Designing an antibody Fv against Xenopus laevis ABRACL

Target, the Costars family protein ABRACL: MNVDHEVNLLVGEIRRLGSKGNDGKFSVKFGVLFSDDKCANLFEALVGTLKAAKKRKIITYQGELLLQGVHDNVDIVLLQD

Starting Fv: VH: QVQLVQSGAEVKKPGSSVKVSCKASGYTSNDDIFSWVRQAPGQGLEWMGRIIDILDLVNYAQKFQGRVTITADKSTSTAYMELSSLRSEDTAVYYCARDEITGRFSFIMAYWGQGTTVTVSS VL: QSVLTQPPSASGTPGQRVTISCSGSSSNIGRNLVNWYQQLPGTAPKLLIYDNKKRHRGVPDRFSGSKSGTSASLAISGLQSEDEADYYCAAYDSSLSAEVFGGGIKLTVL

Computed backbone of the complex, before any changes:
Amino acid sequence: MNVDHEVNLLVGEIRRLGSKGNDGKFSVKFGVLFSDDKCANLFEALVGTLKAAKKRKIITYQGELLLQGVHDNVDIVLLQD
Amino acid sequence: QVQLVQSGAEVKKPGSSVKVSCKASGYTSNDDIFSWVRQAPGQGLEWMGRIIDILDLVNYAQKFQGRVTITADKSTSTAYMELSSLRSEDTAVYYCARDEITGRFSFIMAYWGQGTTVTVSS
Amino acid sequence: QSVLTQPPSASGTPGQRVTISCSGSSSNIGRNLVNWYQQLPGTAPKLLIYDNKKRHRGVPDRFSGSKSGTSASLAISGLQSEDEADYYCAAYDSSLSAEVFGGGIKLTVL
């Protein structure tokens, strides 16, 4: 597993699956990212990839824990252009 | 080496309630997540609900909404399931399971208790 | 009856490869991950496969899982007599906000 590689892939997938808001930043719902077939094949451990990207300030999202069915509507926001 | 030990078998009359306990041991975690699953004689598995203690959140299967109450005591690592207004159709083995969250943010019922037989008869 | 559909039984002989099927819908298997549970006679269920294809700790590599569309499969290669059990598929159902199981399939090893 290469976390740096997966974080780079994550940025591309947020742009592919998400939309650009009025603030100029791409975002995607966690549930959309979770259920996407391509993402399911790309990420070995999505939990770790999201946490690493958040720690590096590449993305942001509310809370510290994301759970299937509970947090499907939480926005994953891309902080880099 | 996670072990889940459930309370003993119960014989109940229709209209009464039953409360089954499930004590987890073998490691401690801040993420106390338990599911309850029942199995009527000769039948398949039926998920009843889940408590996610760290979020103070309980999710019930619609069939049991209003009759089931799931609680947990983090200090003792013990989960409880109480089913009220018992009917003969509630005769089943009741299992607790300790859920884990995978690297894909999904729940898995990773460890199971031995089951508690509840018999509802008049 | 059960939200996920499994045939009621299957059989095989020692050494064979058998495939156990599970059919669901877009609200469960189609968008969520599939888990498989083994229940030996008179015992509690045991997790075998999670997140479609990952083997739980201690599960032999002759057990494998897969998912395609709204269907999932559990394959057992090199079938052994101790594999005789009931097998349940499971998934979260987004429309019911609940975990759902298949009806279970009784595997007999002849």

The target site has a helical part, including Phe30, Phe34, Cys39, Ala40, Leu46 and Val47, and loops that carry Phe43 to Ala45 and Leu65 to His71. Numbering is sequential along each chain and follows no antibody scheme. All structures and outcomes here are computed, and none has been confirmed by experiment. The starting Fv, our first working design, has no reliably predicted pose.

Q: What do heavy-chain I52L and F105I do alongside light-chain Y92S? Without a dependable pose, the old residues have no assignable contacts.

A: The variant underperforms in silico and is set aside. Its pose is also uncertain, so contacts cannot explain the result.

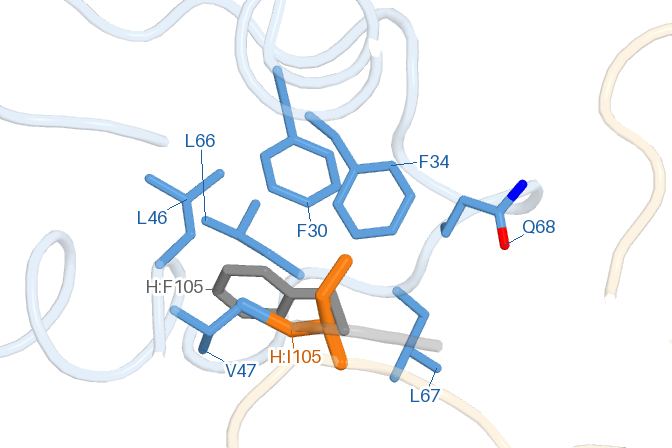
Heavy-chain F105I near target Phe30, Phe34 and Leu46, with the old side chain gray, the new one orange and target residues blue. The close-ups each come from a single predicted structure, whose polar contacts are dashed; only those that persist from model to model count as bonds in the text.

Q: What about heavy-chain R104Y and F107I, two CDR-H3 positions whose contacts are likewise unknown?

A: The modelled interaction gets far stronger, and this becomes the working design. A pose emerges in which Tyr104 lies against target Phe34, Cys39, Ala40 and Leu46 and hydrogen-bonds to the backbone of Cys39 and Ala40, while Ile107 meets target Leu67. Tyrosine plausibly suits a nonpolar patch edged by exposed backbone, though the two replacements share the credit.

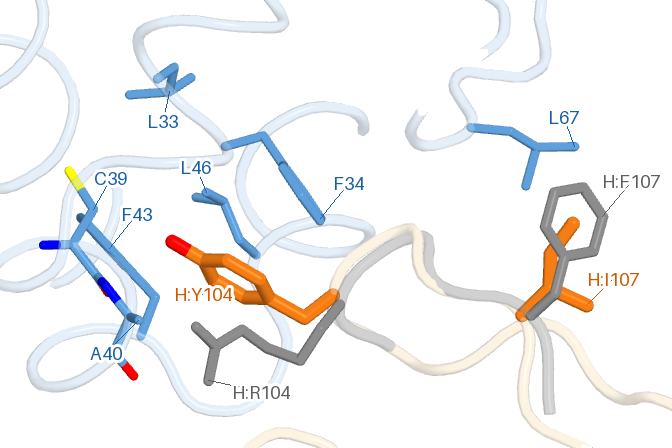
Heavy-chain R104Y and F107I with target Phe34, Cys39, Ala40, Leu46 and Leu67.

Q: How do heavy-chain E100D, Y104R and F105G fare? Glu100 has no stable contact, and Tyr104 holds the patch just described. Phe105 touches target Phe30, Phe34, Leu46, Val47, Leu50 and Leu66, and bonds backbone to backbone with Gln68.

A: The combination is computed to be favorable and is carried forward. Asp100 stays out of contact, Arg104 touches target Ala40 and bonds to the Phe34 backbone, and Gly105 keeps only the Gln68 bond. Heavy-chain Ser106 now reaches target Phe34 and light-chain Asn32 bonds to Gln68, though light-chain Lys67 loses its salt bridge to target Asp37. Removing bulk may let neighboring residues settle closer.

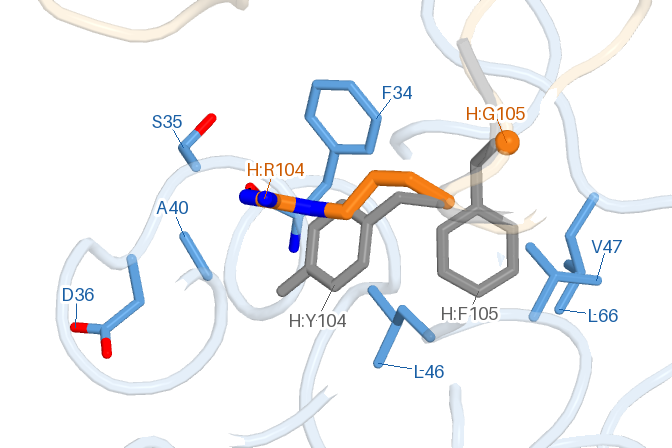
Heavy-chain Y104R and F105G with target Phe34, Ala40, Leu46 and Val47.

Q: What follows from heavy-chain G103V with light-chain R31N and Y92L? Gly103 pairs with the backbone of target Leu46 and Val47, Arg31 bonds through its backbone to target Ser35, and Tyr92 rests on target Gln68 and Gly69.

A: This is expected to be a much weaker binder and is dropped. Val103 adds contacts with target Ala45 and Gly48, and Asn31 keeps the Ser35 bond. However, Leu92 misses Gly69, light-chain Asn32 loses its Gln68 bond, and heavy-chain Ile101 and Arg104 leave target Leu67 and Ala40, respectively. A looser hold around Gln68 may contribute.

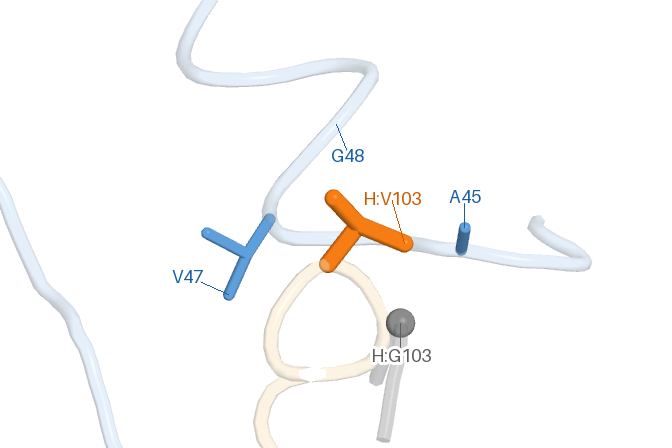
Heavy-chain G103V with target Ala45, Val47 and Gly48.

Q: What does heavy-chain V58I do? Val58, in CDR-H2, makes no lasting target contact.

A: Predicted binding is essentially unchanged, and valine stays. Ile58 makes no lasting contact either, which probably explains the tie, although heavy-chain Gly103 loses its bond to target Leu46.

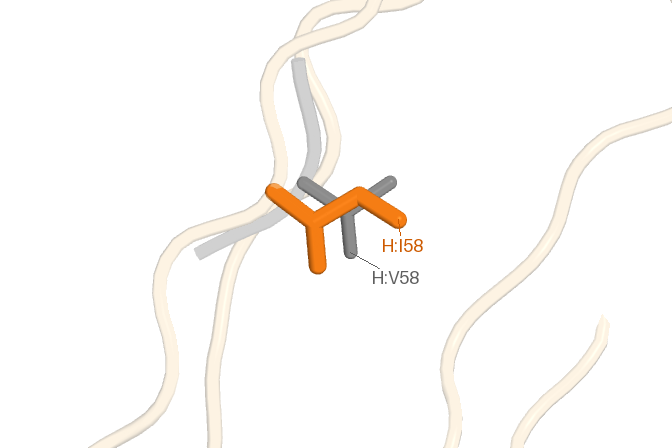
Heavy-chain V58I, with no target residue near enough to draw.

Q: How do heavy-chain G103L and R104Y compare? Gly103 bonds to target Leu46 and Val47, while Arg104 contacts target Phe34 and Ala40.

A: The variant comes out about level in silico and is not adopted. Leu103 touches target Ala45 and keeps the Val47 bond but not the Leu46 one. Tyr104 covers target Phe34, Ala40, Phe43 and Leu46 and bonds to the Ala40 backbone. Added packing and lost hydrogen bonding may cancel.

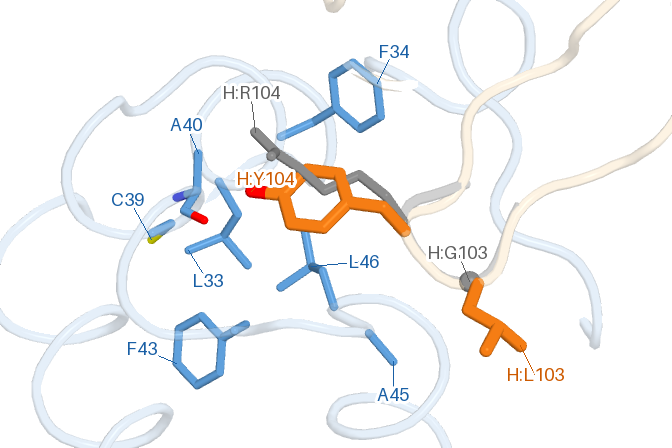
Heavy-chain G103L and R104Y with target Phe34, Ala40, Phe43 and Ala45.

Q: What happens with heavy-chain L55A, R104W and G105I? Leu55 touches target Leu65, Arg104 contacts target Phe34 and Ala40, and Gly105 bonds to target Gln68.

A: The modelled interaction gets much weaker, so the working design stands. Ala55 loses Leu65, and Trp104 only grazes target Val47 and Leu66. Ile105 packs against target Phe30, Phe34, Leu46 and Gln68, but heavy-chain Gly103 loses its backbone bonds and Ser106 leaves Phe34. The two new CDR-H3 side chains may distort the loop.

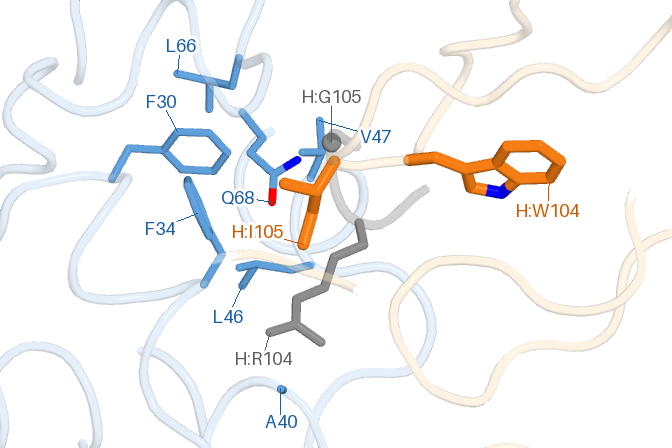
Heavy-chain R104W and G105I with target Phe30, Phe34, Val47 and Leu66.

Q: What if heavy-chain N30D accompanies G103L and R104Y? Asn30, in CDR-H1, has no stable contact. Gly103 still bonds to target Leu46 and Val47, and Arg104 still meets target Phe34 and Ala40.

A: This set outperforms the working design in silico and replaces it. Leu103 touches target Ala45 while preserving the backbone pairing. Tyr104 covers target Phe34, Cys39, Ala40, Phe43 and Leu46, bonding to the Cys39 and Ala40 backbone. Light-chain Lys67 regains target Asp37, while heavy-chain Ile107 leaves Leu67. Only N30D separates this from the earlier G103L and R104Y variant, yet Asp30 has no stable contact, so its effect is presumably indirect.

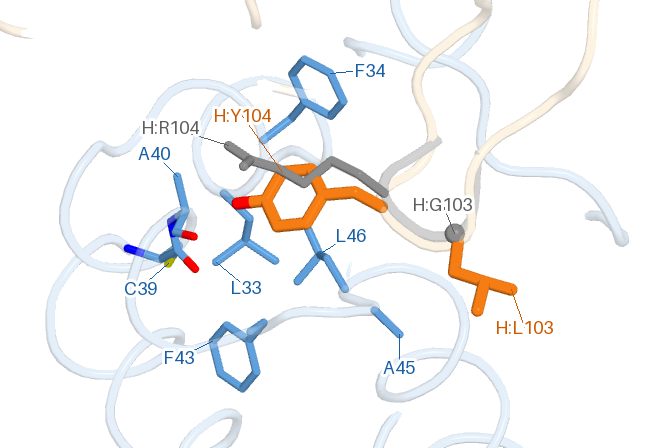
Heavy-chain G103L and R104Y with target Phe34, Cys39, Ala45 and Leu46.

Q: What comes of heavy-chain I54W, Y104N and G105V? Ile54 brushes target Leu65, Tyr104 fills the Phe34 patch, and Gly105 bonds to target Gln68.

A: The computed effect is about neutral, and nothing is carried forward. Asn104 leaves the patch, but Val105 reaches target Phe30 and Phe34, and Trp54 lies on target Leu65 and Leu67. This new nonpolar contact may offset the missing tyrosine.

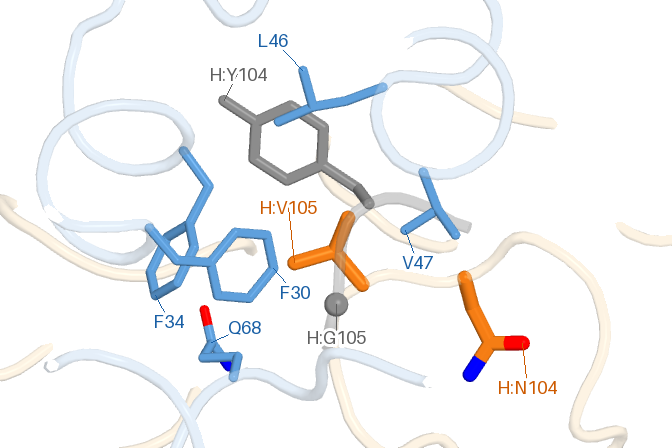
Heavy-chain Y104N and G105V near target Phe30, Phe34 and Gln68, with the old binder overlaid on the new pose.

Q: How do heavy-chain L103D and Y104R fare? Leu103 touches target Ala45 and bonds to Leu46 and Val47, while Tyr104 occupies the Phe34 patch.

A: The pair is computed to be unfavorable and is discarded. Asp103 keeps leucine's contacts, and Arg104 stays on the patch, bonding to the backbone of target Phe34, Cys39 and Phe43. Light-chain Lys53 gains a salt bridge to target Glu44, but the Asp37 bridge goes, as does heavy-chain Leu57's contact with target Val70. Shedding water from charged groups at this largely nonpolar surface may be costly.

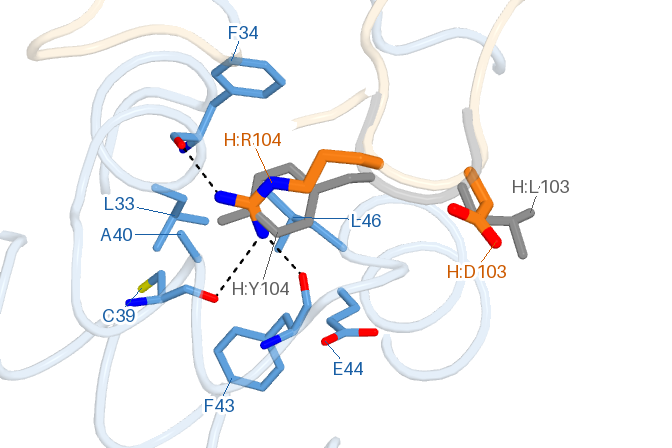
Heavy-chain L103D and Y104R with target Phe34, Cys39, Phe43 and Glu44.

Q: What does heavy-chain Y104W do alone? Tyr104 covers the Phe34 patch and bonds to the backbone of target Cys39 and Ala40.

A: It is expected to hurt greatly, so tyrosine stays. Trp104 covers the same residues but bonds to the Phe34 backbone instead. Heavy-chain Leu103 loses its bond to target Val47, and light-chain Lys54 and Lys67 lose target Glu44 and Asp37, respectively. The larger ring seems to fit only at its neighbors' expense.

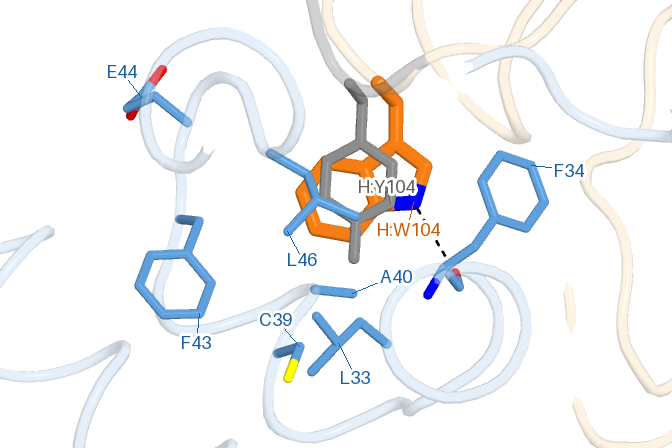
Heavy-chain Y104W with target Phe34, Cys39, Ala40, Phe43 and Leu46.

Q: What about heavy-chain D100E, which restores the starting residue? Asp100 has no persistent target contact.

A: The replacement is expected to help and joins the working design. Glu100 has no persistent contact either, so the contacts leave this gain unexplained.

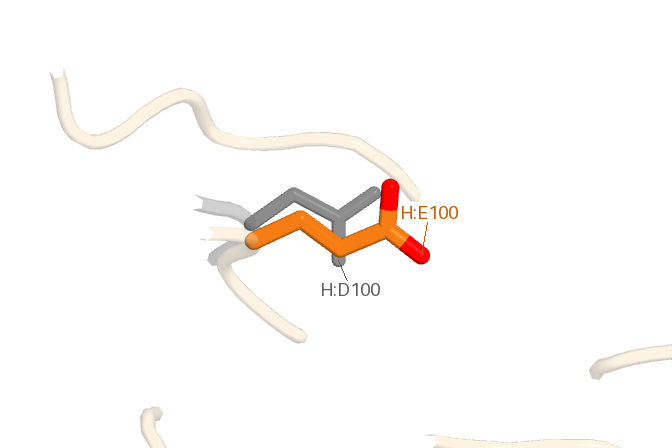
Heavy-chain D100E, with no target residue close enough to show.

Q: What do heavy-chain L103N, Y104I and G105D bring? Leu103 runs along target Ala45 to Gly48, Tyr104 holds the Phe34 patch, and Gly105 bonds to target Gln68.

A: The variant underperforms in silico and is not kept. The pose shifts, leaving Asn103 skimming target Lys51 and Ile104 on target Gly48. Asp105 forms a salt bridge with Lys51 and bonds to the target's Leu66 backbone, which apparently cannot make up for the lost patch and backbone pairing.

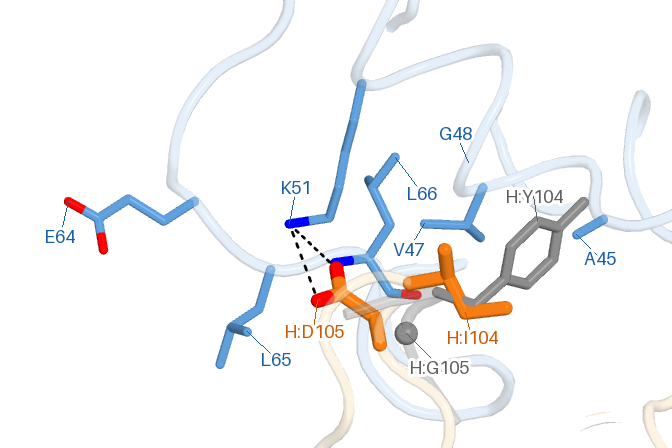
Heavy-chain Y104I and G105D near target Gly48, Lys51 and Leu65, with the old binder overlaid on the new pose.

Q: How do heavy-chain Y104R and G105V act together? Tyr104 again starts on the Phe34 patch, with Gly105 bonded to target Gln68.

A: A weaker binder is expected, and both replacements are dropped. Val105 contacts target Phe30, Phe34, Leu46 and Gln68, while Arg104 makes only glancing contact and heavy-chain Leu103 loses target Ala45 and Val47. As in the earlier G105I and G105V variants, a beta-branched residue at 105 may displace residue 104.

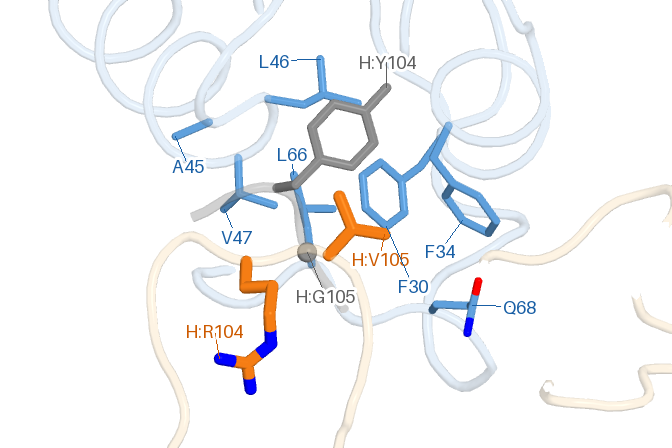
Heavy-chain Y104R and G105V with target Phe30, Phe34, Leu46 and Gln68.

The best design overall carries heavy-chain N30D, G103L, R104Y, F105G and F107I. It has a confidently predicted interface and far outperforms the start in silico.

Final Fv: VH: QVQLVQSGAEVKKPGSSVKVSCKASGYTSDDDIFSWVRQAPGQGLEWMGRIIDILDLVNYAQKFQGRVTITADKSTSTAYMELSSLRSEDTAVYYCARDEITLYGSIIMAYWGQGTTVTVSS VL: QSVLTQPPSASGTPGQRVTISCSGSSSNIGRNLVNWYQQLPGTAPKLLIYDNKKRHRGVPDRFSGSKSGTSASLAISGLQSEDEADYYCAAYDSSLSAEVFGGGIKLTVL

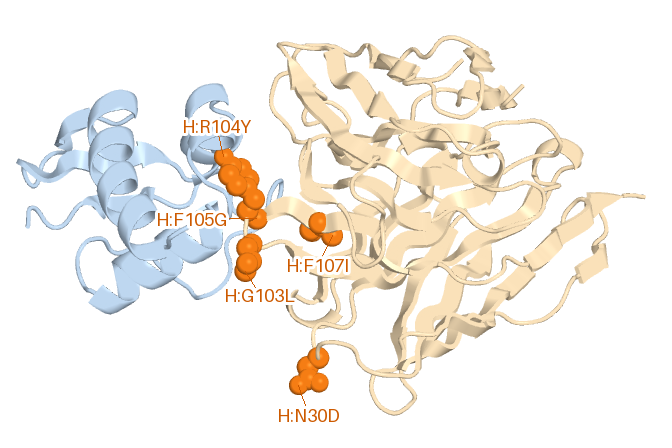
The final complex, with the target pale blue, the binder pale orange and side chains that differ from the start as orange spheres.

The predictions favor an interface centered on heavy-chain positions 103 to 106. Tyrosine at 104 covers target Phe34, Ala40, Phe43 and Leu46 while bonding to nearby backbone. Leucine at 103 rests on target Ala45 and pairs with the Leu46 to Gly48 backbone, glycine at 105 bonds to target Gln68, and Ser106 meets target Phe34. The preferences at 103 and 105 come from combined replacements and are less certain.

Around this core, the favored design has aliphatic heavy-chain Leu55, Leu57 and Ile101 on target Leu65, Val70 and Leu67, with light-chain Asn32 and Tyr92 holding Gln68. Heavy-chain Asp30 and Glu100 are favored without steady contact. The predictions argue against tryptophan at 104, charges at both 103 and 104, and combinations that pull residue 104 off its patch without adding enough nonpolar contact elsewhere.